# Interface swaps in a nanobody against Coil containing protein

The target was Coil containing protein from a Pseudomonadota bacterium.

Target sequence, possibly a single domain: MKYLKIDKCEAFNRRVSELAQARSMEPPREQNTLDLLEVMVNGMPQGGFDPATMKKRLRLMDVIEQARTNGMADQVGFEDADFEELKACAKSAKWVMLSADIVALTDEIEAGGSGS

Starting nanobody, numbered sequentially along the chain: QVQLQESGGGTVQPGGSLKLSCSAAPELYARLQSMGWFRQAPGQEREFVAGILLYNGDSYYADSVKGRFTISRDNAMNAVYLQMNSVKAEDTAVYYCAAGEAGGYGLFEEDYDYWGQGTQVTVSS

Backbone model:
């Protein structure tokens, strides 16, 4: 099992607020680690999905949804093989904005999260 | 080879309602993270109206339309909609559907990769 901490993405949310204010918008709802992970997992892999990759992505989505609906979790855990797919998701994800929280989460995933 | 197709534009009286639709080719829709609406009035720059994150349905709005317009998605139809209520004269514009493959909130034209041809909305007394 590999674990990621569920944090408020304060730098991400501050950046979104700044961009929204520049466009005379109310900022959208605040995002946390699970929201950023969901973006990464919903990215299209290069060349599309093979069945093994599709199965891993669906399991990642299930884990994220369960952590979200269980409400009180302060971390989210992944089986080791599924965490390797999460590394691929993080590496390939594209973003419209610069954020220290995106970089920090990507680096944490690439480093293997917190241990076993 | 149309990637995004808008429909539903037309003439509406002030205080009235209108619903715009934007459909994407199925293979494009599968790659999208977000869709949104922009509008351009004569002599003005194109401005953001509303956006939606396709993977969770979260929506966000320009202040000028908040509370009056609602963006929604229908993943089965590969489409998003803009419900325009309590329309005002200043809502008169060409409305453009936009779609993007990158994550995050698309607020600027440059944040979107694909664009429709536009549909005219005219609010007249």

All structures and changes in binding were computed predictions, and none was checked by experiment.

## 1. Gln33→Gly

The swap Gln33→Gly, in the nanobody's CDR1, was predicted to impair binding severely. Glutamine had made a hydrogen bond to the backbone of target Val39, a helix residue. Glycine had no side chain to offer there, but the mutant could not be placed reliably on the target, so the structural cause stayed uncertain. The starting design remained the incumbent.

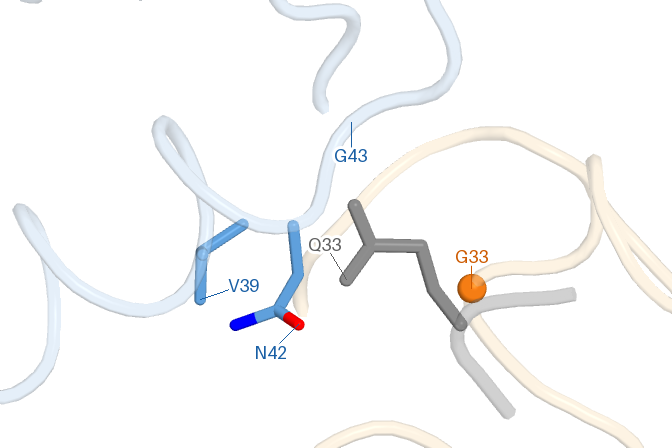
Gln33→Gly, with the old side chain in gray, the new residue in orange and target Val39, Asn42 and Gly43 in blue. These views use one predicted model apiece and draw its polar contacts as dashes; the text goes by what most predictions agree on, which may be fewer bonds.

## 2. Arg31→Leu

With Arg31→Leu in CDR1, predicted binding was essentially unchanged. Arginine had rested against target Met44, in a loop, and leucine did the same. This suggested that the contact relied on nonpolar carbons more than on charge. The swap was not kept.

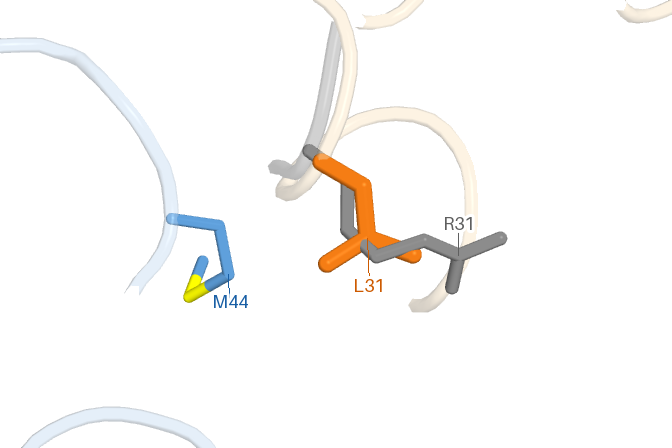
Arg31→Leu beside target Met44.

## 3. Gly103→Tyr

Predicted binding was greatly reduced by Gly103→Tyr in CDR3. The glycine backbone had been hydrogen-bonded to the backbones of target Lys94 and Val96. Such pairing brings the chains close and may have left little room for a ring, though the mutant gave no trustworthy structure in which to check. Glycine stayed.

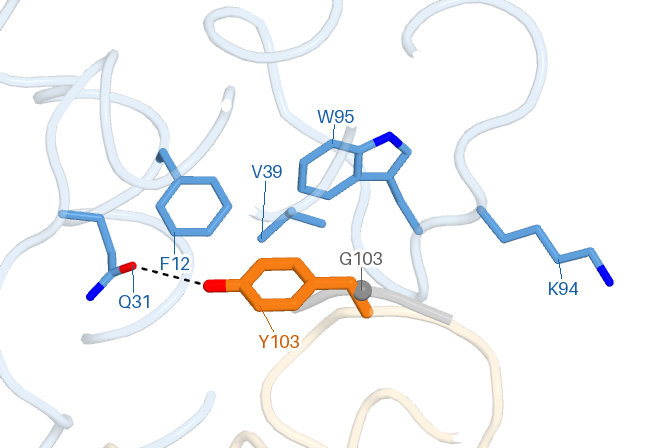
Gly103→Tyr with target Phe12, Gln31, Val39, Lys94 and Trp95.

## 4. Tyr55→Arg

In CDR2, Tyr55→Arg was predicted to impair binding. Tyrosine had lain along a target helix, against Glu38, Val39 and Asn42. Arginine still touched Glu38 and Asn42 and formed a salt bridge with the glutamate, but it lost Val39. The charge pair apparently did not make up for the ring's fit, and the mutant was dropped.

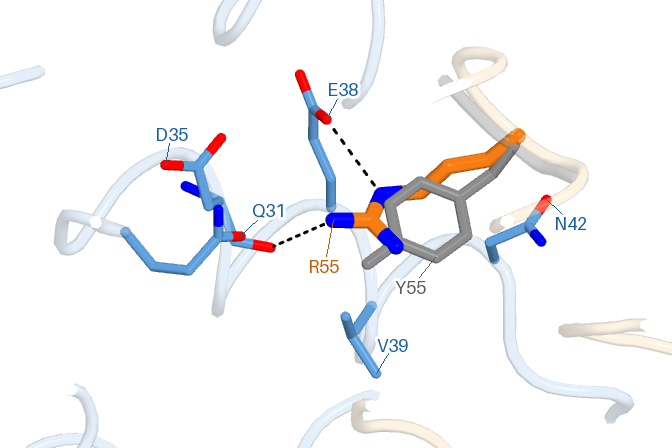
Tyr55→Arg with target Gln31, Asp35, Glu38, Val39 and Asn42.

## 5. Leu107→Phe

The CDR3 swap Leu107→Phe was predicted to improve binding. Leucine had touched target Leu19 and Met25. Phenylalanine kept these and reached Val16 and Ala20 on the target helix, while its backbone gained a hydrogen bond to target Arg23. The larger side chain probably filled this hydrophobic patch more completely. This mutant became the incumbent.

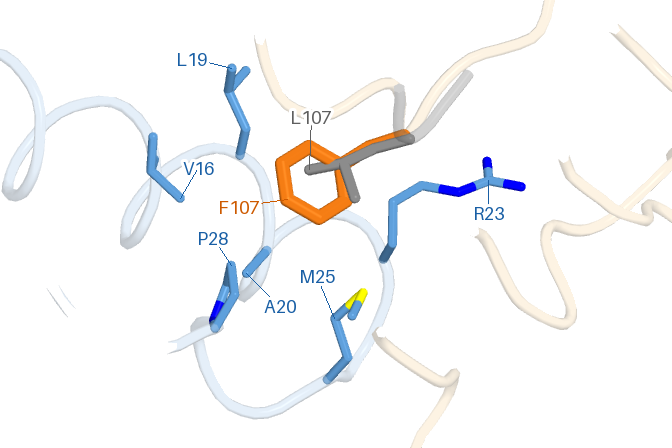
Leu107→Phe among target Val16, Leu19, Ala20, Arg23, Met25 and Pro28.

## 6. Tyr55→Met

Tyr55→Met in CDR2 reduced predicted binding relative to the new incumbent. Methionine held on to target Asn42 and reached target Met61, but gave up Glu38 and Val39. Binder Gln33 also gained a hydrogen bond to target Asn42. As with arginine, a flexible chain seemed a poor substitute for a flat ring over Val39, and tyrosine was retained.

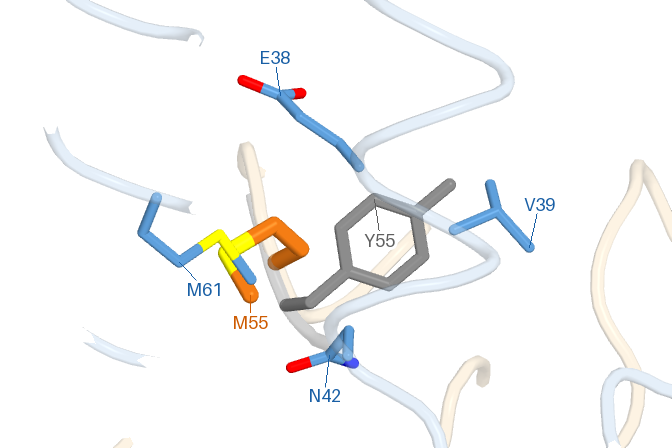
Tyr55→Met with target Glu38, Val39, Asn42 and Met61.

## 7. Ala102→Asp

After Ala102→Asp in CDR3, predicted binding stayed about level. Alanine had sat against Lys94 and Trp95 in a target loop, and aspartate extended the contact to Val96. No salt bridge with the lysine appeared, which may explain why the added charge brought no benefit. The incumbent stood.

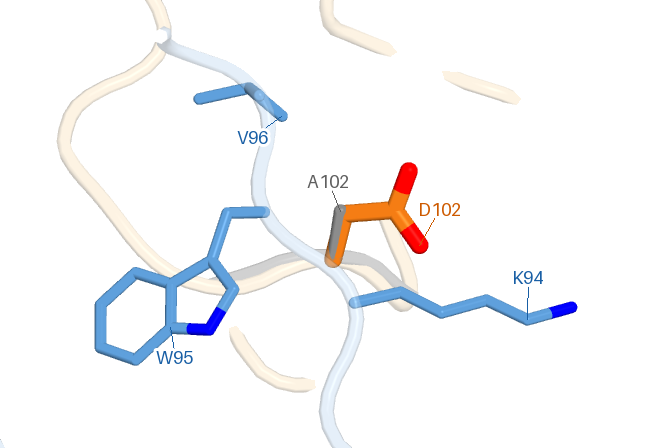
Ala102→Asp beside target Lys94, Trp95 and Val96.

## 8. Tyr105→Ile

The CDR3 mutant Tyr105→Ile showed no clear change in predicted binding. Tyrosine had contacted target Val16, Pro28 and Gln31, with a hydrogen bond to the last. Isoleucine kept Val16 and Pro28 and exchanged Gln31 for target Phe12.

Elsewhere, binder Asn56 and Asp58 picked up hydrogen bonds to target Gln31, and binder Gln33 settled against target Val39. Binder Tyr55 lost touch with target Asn42, and binder Asp63 lost its hydrogen bond to the backbone of target Glu26. Gains and losses appeared to cancel, and the swap was not adopted.

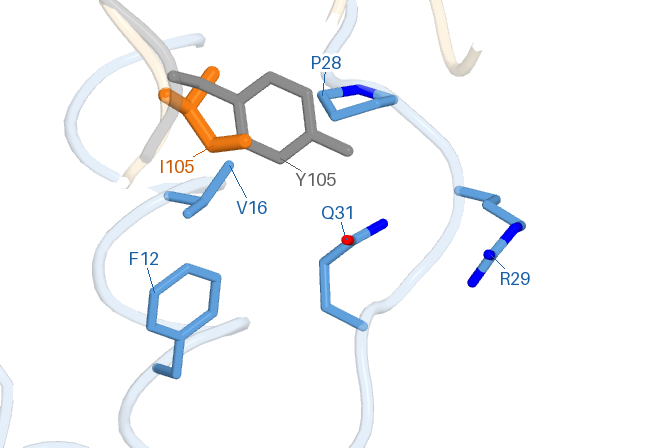
Tyr105→Ile with target Phe12, Val16, Pro28, Arg29 and Gln31.

## 9. Tyr105→Arg

At the same position, Tyr105→Arg was predicted to impair binding. Arginine preserved the contacts with target Pro28 and Gln31, hydrogen bond included, but lost Val16 and brought its positive charge near target Arg29. Binder Gln33 also lost its bond to the backbone of target Val39. Repulsion and poorer hydrophobic contact were both plausible causes. The mutant was set aside.

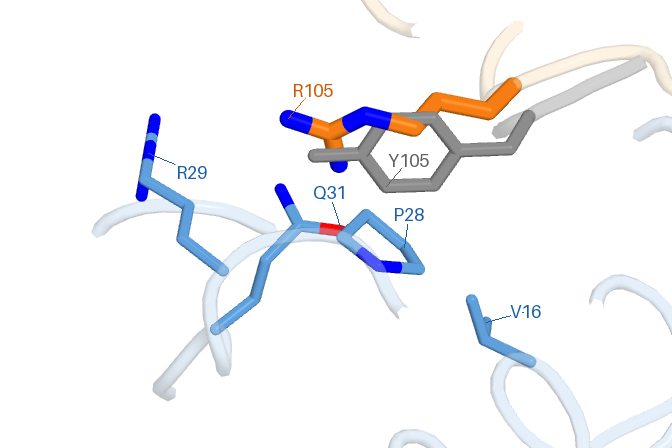
Tyr105→Arg with target Val16, Pro28, Arg29 and Gln31.

## 10. Ala102→Gly

Predicted binding was about the same with Ala102→Gly in CDR3. Where alanine had leaned on target Lys94 and Trp95, glycine only grazed those residues and Val96. The methyl group therefore seemed to contribute little. The incumbent kept its alanine.

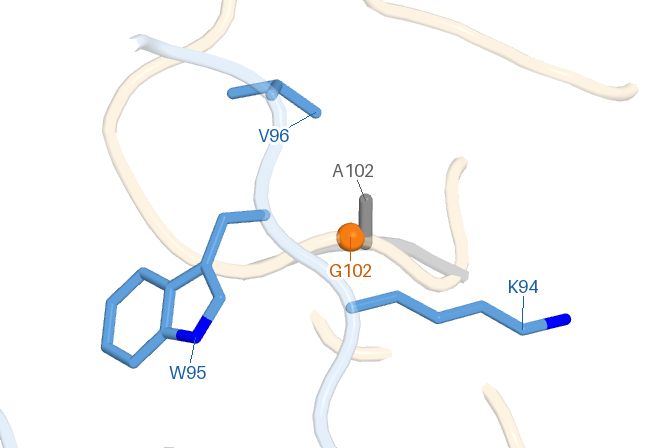
Ala102→Gly beside target Lys94, Trp95 and Val96.

## 11. Gln33→Gly

Repeated on the incumbent carrying Phe107, the CDR1 swap Gln33→Gly again reduced predicted binding sharply. The hydrogen bond to the backbone of target Val39 disappeared, and glycine made no lasting contact in its place. An unfilled space or a more flexible loop could have accounted for the cost. The swap was discarded.

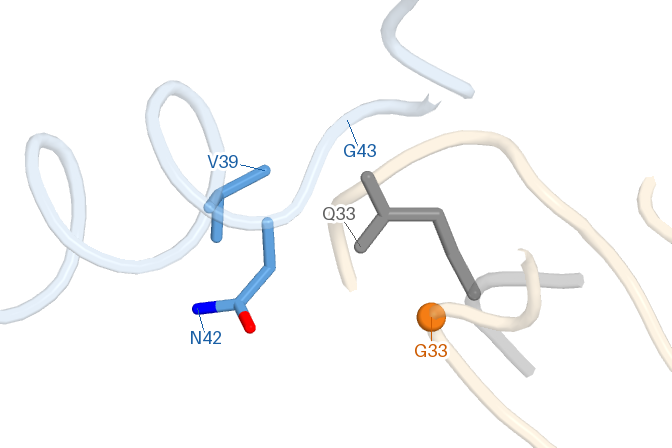
Gln33→Gly with target Val39, Asn42 and Gly43.

## 12. Gln33→Leu

Gln33→Leu, at the same CDR1 site, was predicted to improve binding. Leucine also gave up the hydrogen bond to target Val39, but it nestled against Asn42 on the same target helix. Set beside the glycine mutants, this implied that the position needed a side chain to occupy the space more than it needed that bond. The mutant, carrying Leu33 and Phe107, became the incumbent.

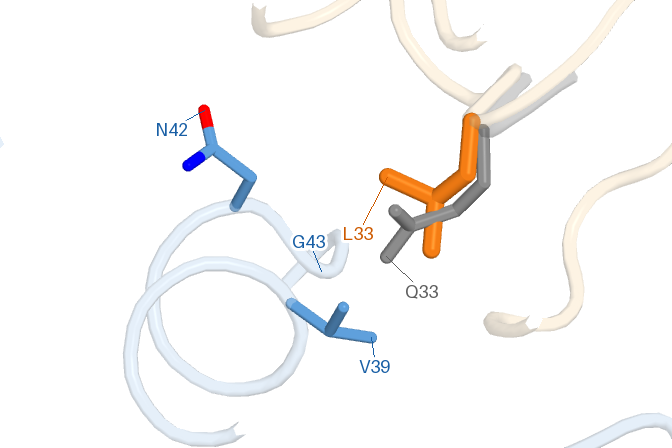
Gln33→Leu with target Val39, Asn42 and Gly43.

## 13. Ala102→Gly

With Leu33 in place, the CDR3 swap Ala102→Gly once more left predicted binding effectively unchanged. Alanine's contacts with target Lys94 and Trp95 again gave way to a light brush against these residues and Val96. The methyl group looked dispensable in both backgrounds, and the incumbent was retained.

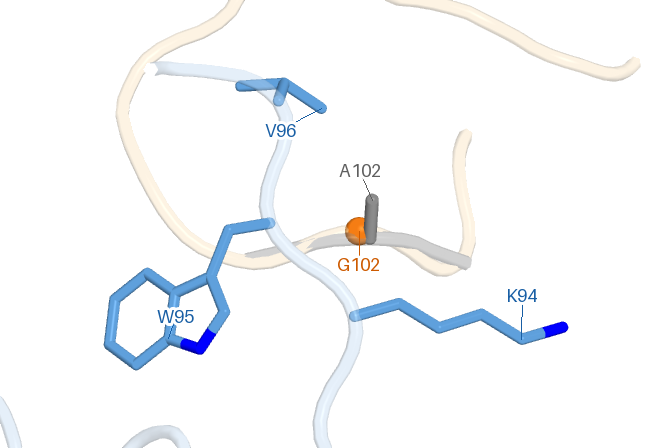
Ala102→Gly next to target Lys94, Trp95 and Val96.

## 14. Ala102→Tyr

For Ala102→Tyr in CDR3, predicted binding was reduced. Tyrosine touched target Lys94 and Trp95, as alanine had, and added Val96. Aspartate had reached the same residues without penalty, so the contacts did not explain the result. The ring may simply have been too bulky beside the backbone pairing of binder Gly103. Alanine stayed.

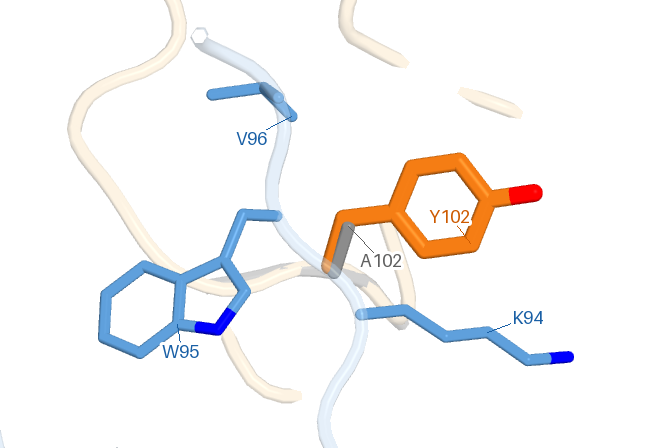
Ala102→Tyr beside target Lys94, Trp95 and Val96.

## 15. Gly103→Asp

Gly103→Asp in CDR3 was predicted to impair binding heavily. Glycine had paired with the backbones of target Lys94 and Val96, whereas no dependable arrangement of the complex emerged for aspartate. Since tyrosine had fared similarly with very different chemistry, the likely problem was having a side chain here at all. The mutant was rejected.

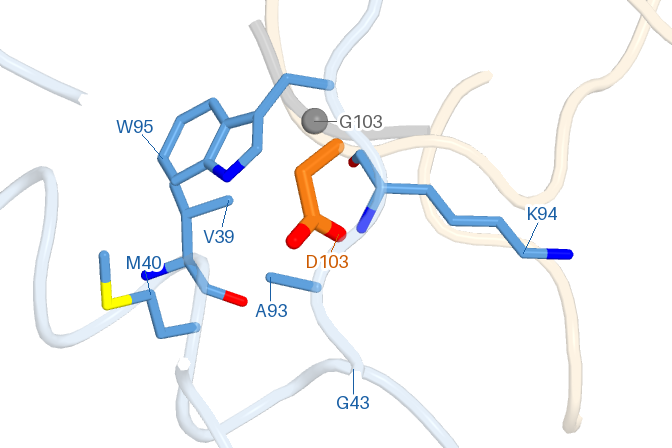
Gly103→Asp with target Val39, Met40, Gly43, Ala93, Lys94 and Trp95.

## 16. Gly103→His

With Gly103→His at the same site, predicted binding was also greatly reduced. Histidine preserved the backbone pairing with target Lys94 and Val96. It also pressed against target Val39, Ala93, Lys94 and Trp95 and hydrogen-bonded to the backbones of Val39 and Lys94. Binder Leu33 gained contact with target Gly43, while binder Ala102 lost target Lys94 and Trp95.

These changes did not readily explain so large a penalty, especially as the Ala102 contacts had seemed dispensable. Making room for a side chain may have strained the loop. The incumbent kept glycine.

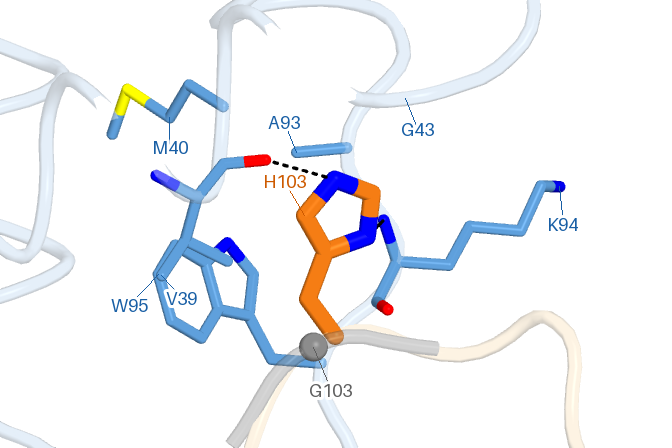
Gly103→His with target Val39, Met40, Gly43, Ala93, Lys94 and Trp95.

## 17. Tyr105→Phe

Tyr105→Phe in CDR3 improved predicted binding. Removing the hydroxyl cost the hydrogen bond to target Gln31, but the ring still lay against target Val16, Pro28 and Gln31. Binder Tyr60 also regained a contact with target Pro28 seen in the starting design. A partly buried hydroxyl must shed water, and its hydrogen bond may not have repaid that cost. This mutant took over as the incumbent.

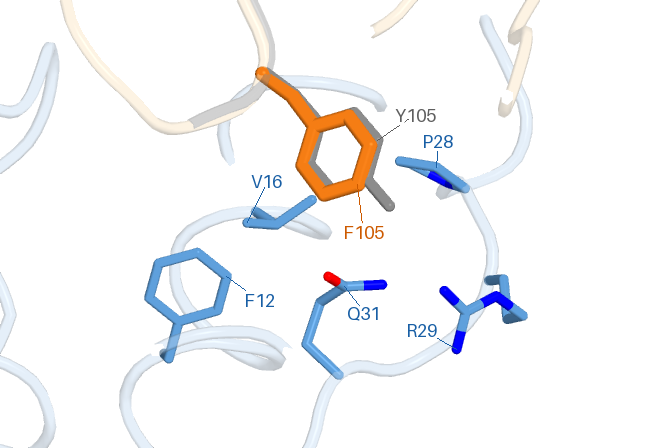
Tyr105→Phe with target Phe12, Val16, Pro28, Arg29 and Gln31.

## 18. Phe107→Ile

The CDR3 swap Phe107→Ile was predicted to impair binding. In the incumbent, the ring had spanned target Val16, Leu19, Ala20, Met25 and Pro28. Isoleucine kept Leu19 and Met25 and touched target Arg23, but no longer reached Val16, Ala20 or Pro28. Its backbone still hydrogen-bonded to Arg23, which pointed to the ring's reach as the source of phenylalanine's advantage. The swap was not kept.

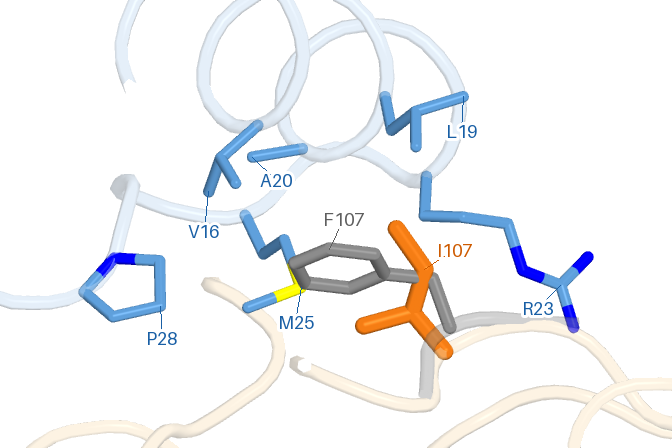
Phe107→Ile among target Val16, Leu19, Ala20, Arg23, Met25 and Pro28.

## The final design and what the predictions favored

The best design was the incumbent from mutant 17, which combined Gln33→Leu, Tyr105→Phe and Leu107→Phe. Its predicted binding was greatly improved over the start, and its interface was modelled with confidence.

Final sequence: QVQLQESGGGTVQPGGSLKLSCSAAPELYARLLSMGWFRQAPGQEREFVAGILLYNGDSYYADSVKGRFTISRDNAMNAVYLQMNSVKAEDTAVYYCAAGEAGGFGFFEEDYDYWGQGTQVTVSS

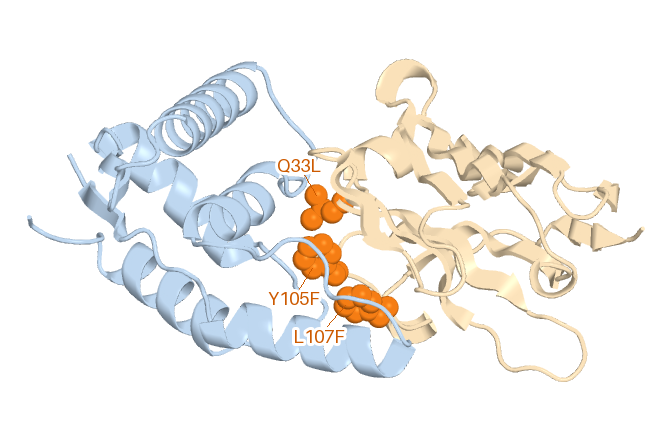
The whole final complex, with the target in pale blue, the binder in pale orange and the side chains that differ from the start as orange spheres.

The predictions favored nonpolar aromatic rings in CDR3 over the target's hydrophobic surface at Val16, Leu19, Ala20, Met25 and Pro28. At binder position 107, phenylalanine did better than leucine or isoleucine. At 105 it did better than tyrosine, which isoleucine only matched. Against the target helix bearing Glu38, Val39 and Asn42, the preferred binder residues were tyrosine at 55 and leucine at 33. Along the target loop from Lys94 to Val96, the predictions called for glycine at binder position 103 and a small residue at 102. Position 31 accepted arginine or leucine.

Other contacts in the final model were never varied, so their importance remained untested. Binder Asp58 and Lys66 formed salt bridges with target Arg29 and Glu26, respectively. Binder Arg46, Phe48, Tyr60, Asp63 and Phe108 lined the target stretch from Leu19 to Pro28, and binder Asp111 touched target Val96.

The changes to avoid in the binder, by these predictions, were above all adding a side chain at 103 or removing the one at 33. Lesser penalties came from a flexible chain in place of the ring at 55, a large ring at 102, a smaller side chain at 107 and a positive charge at 105 near target Arg29. Overall, the predictions favored well-fitted nonpolar side chains, even at the price of a hydrogen bond.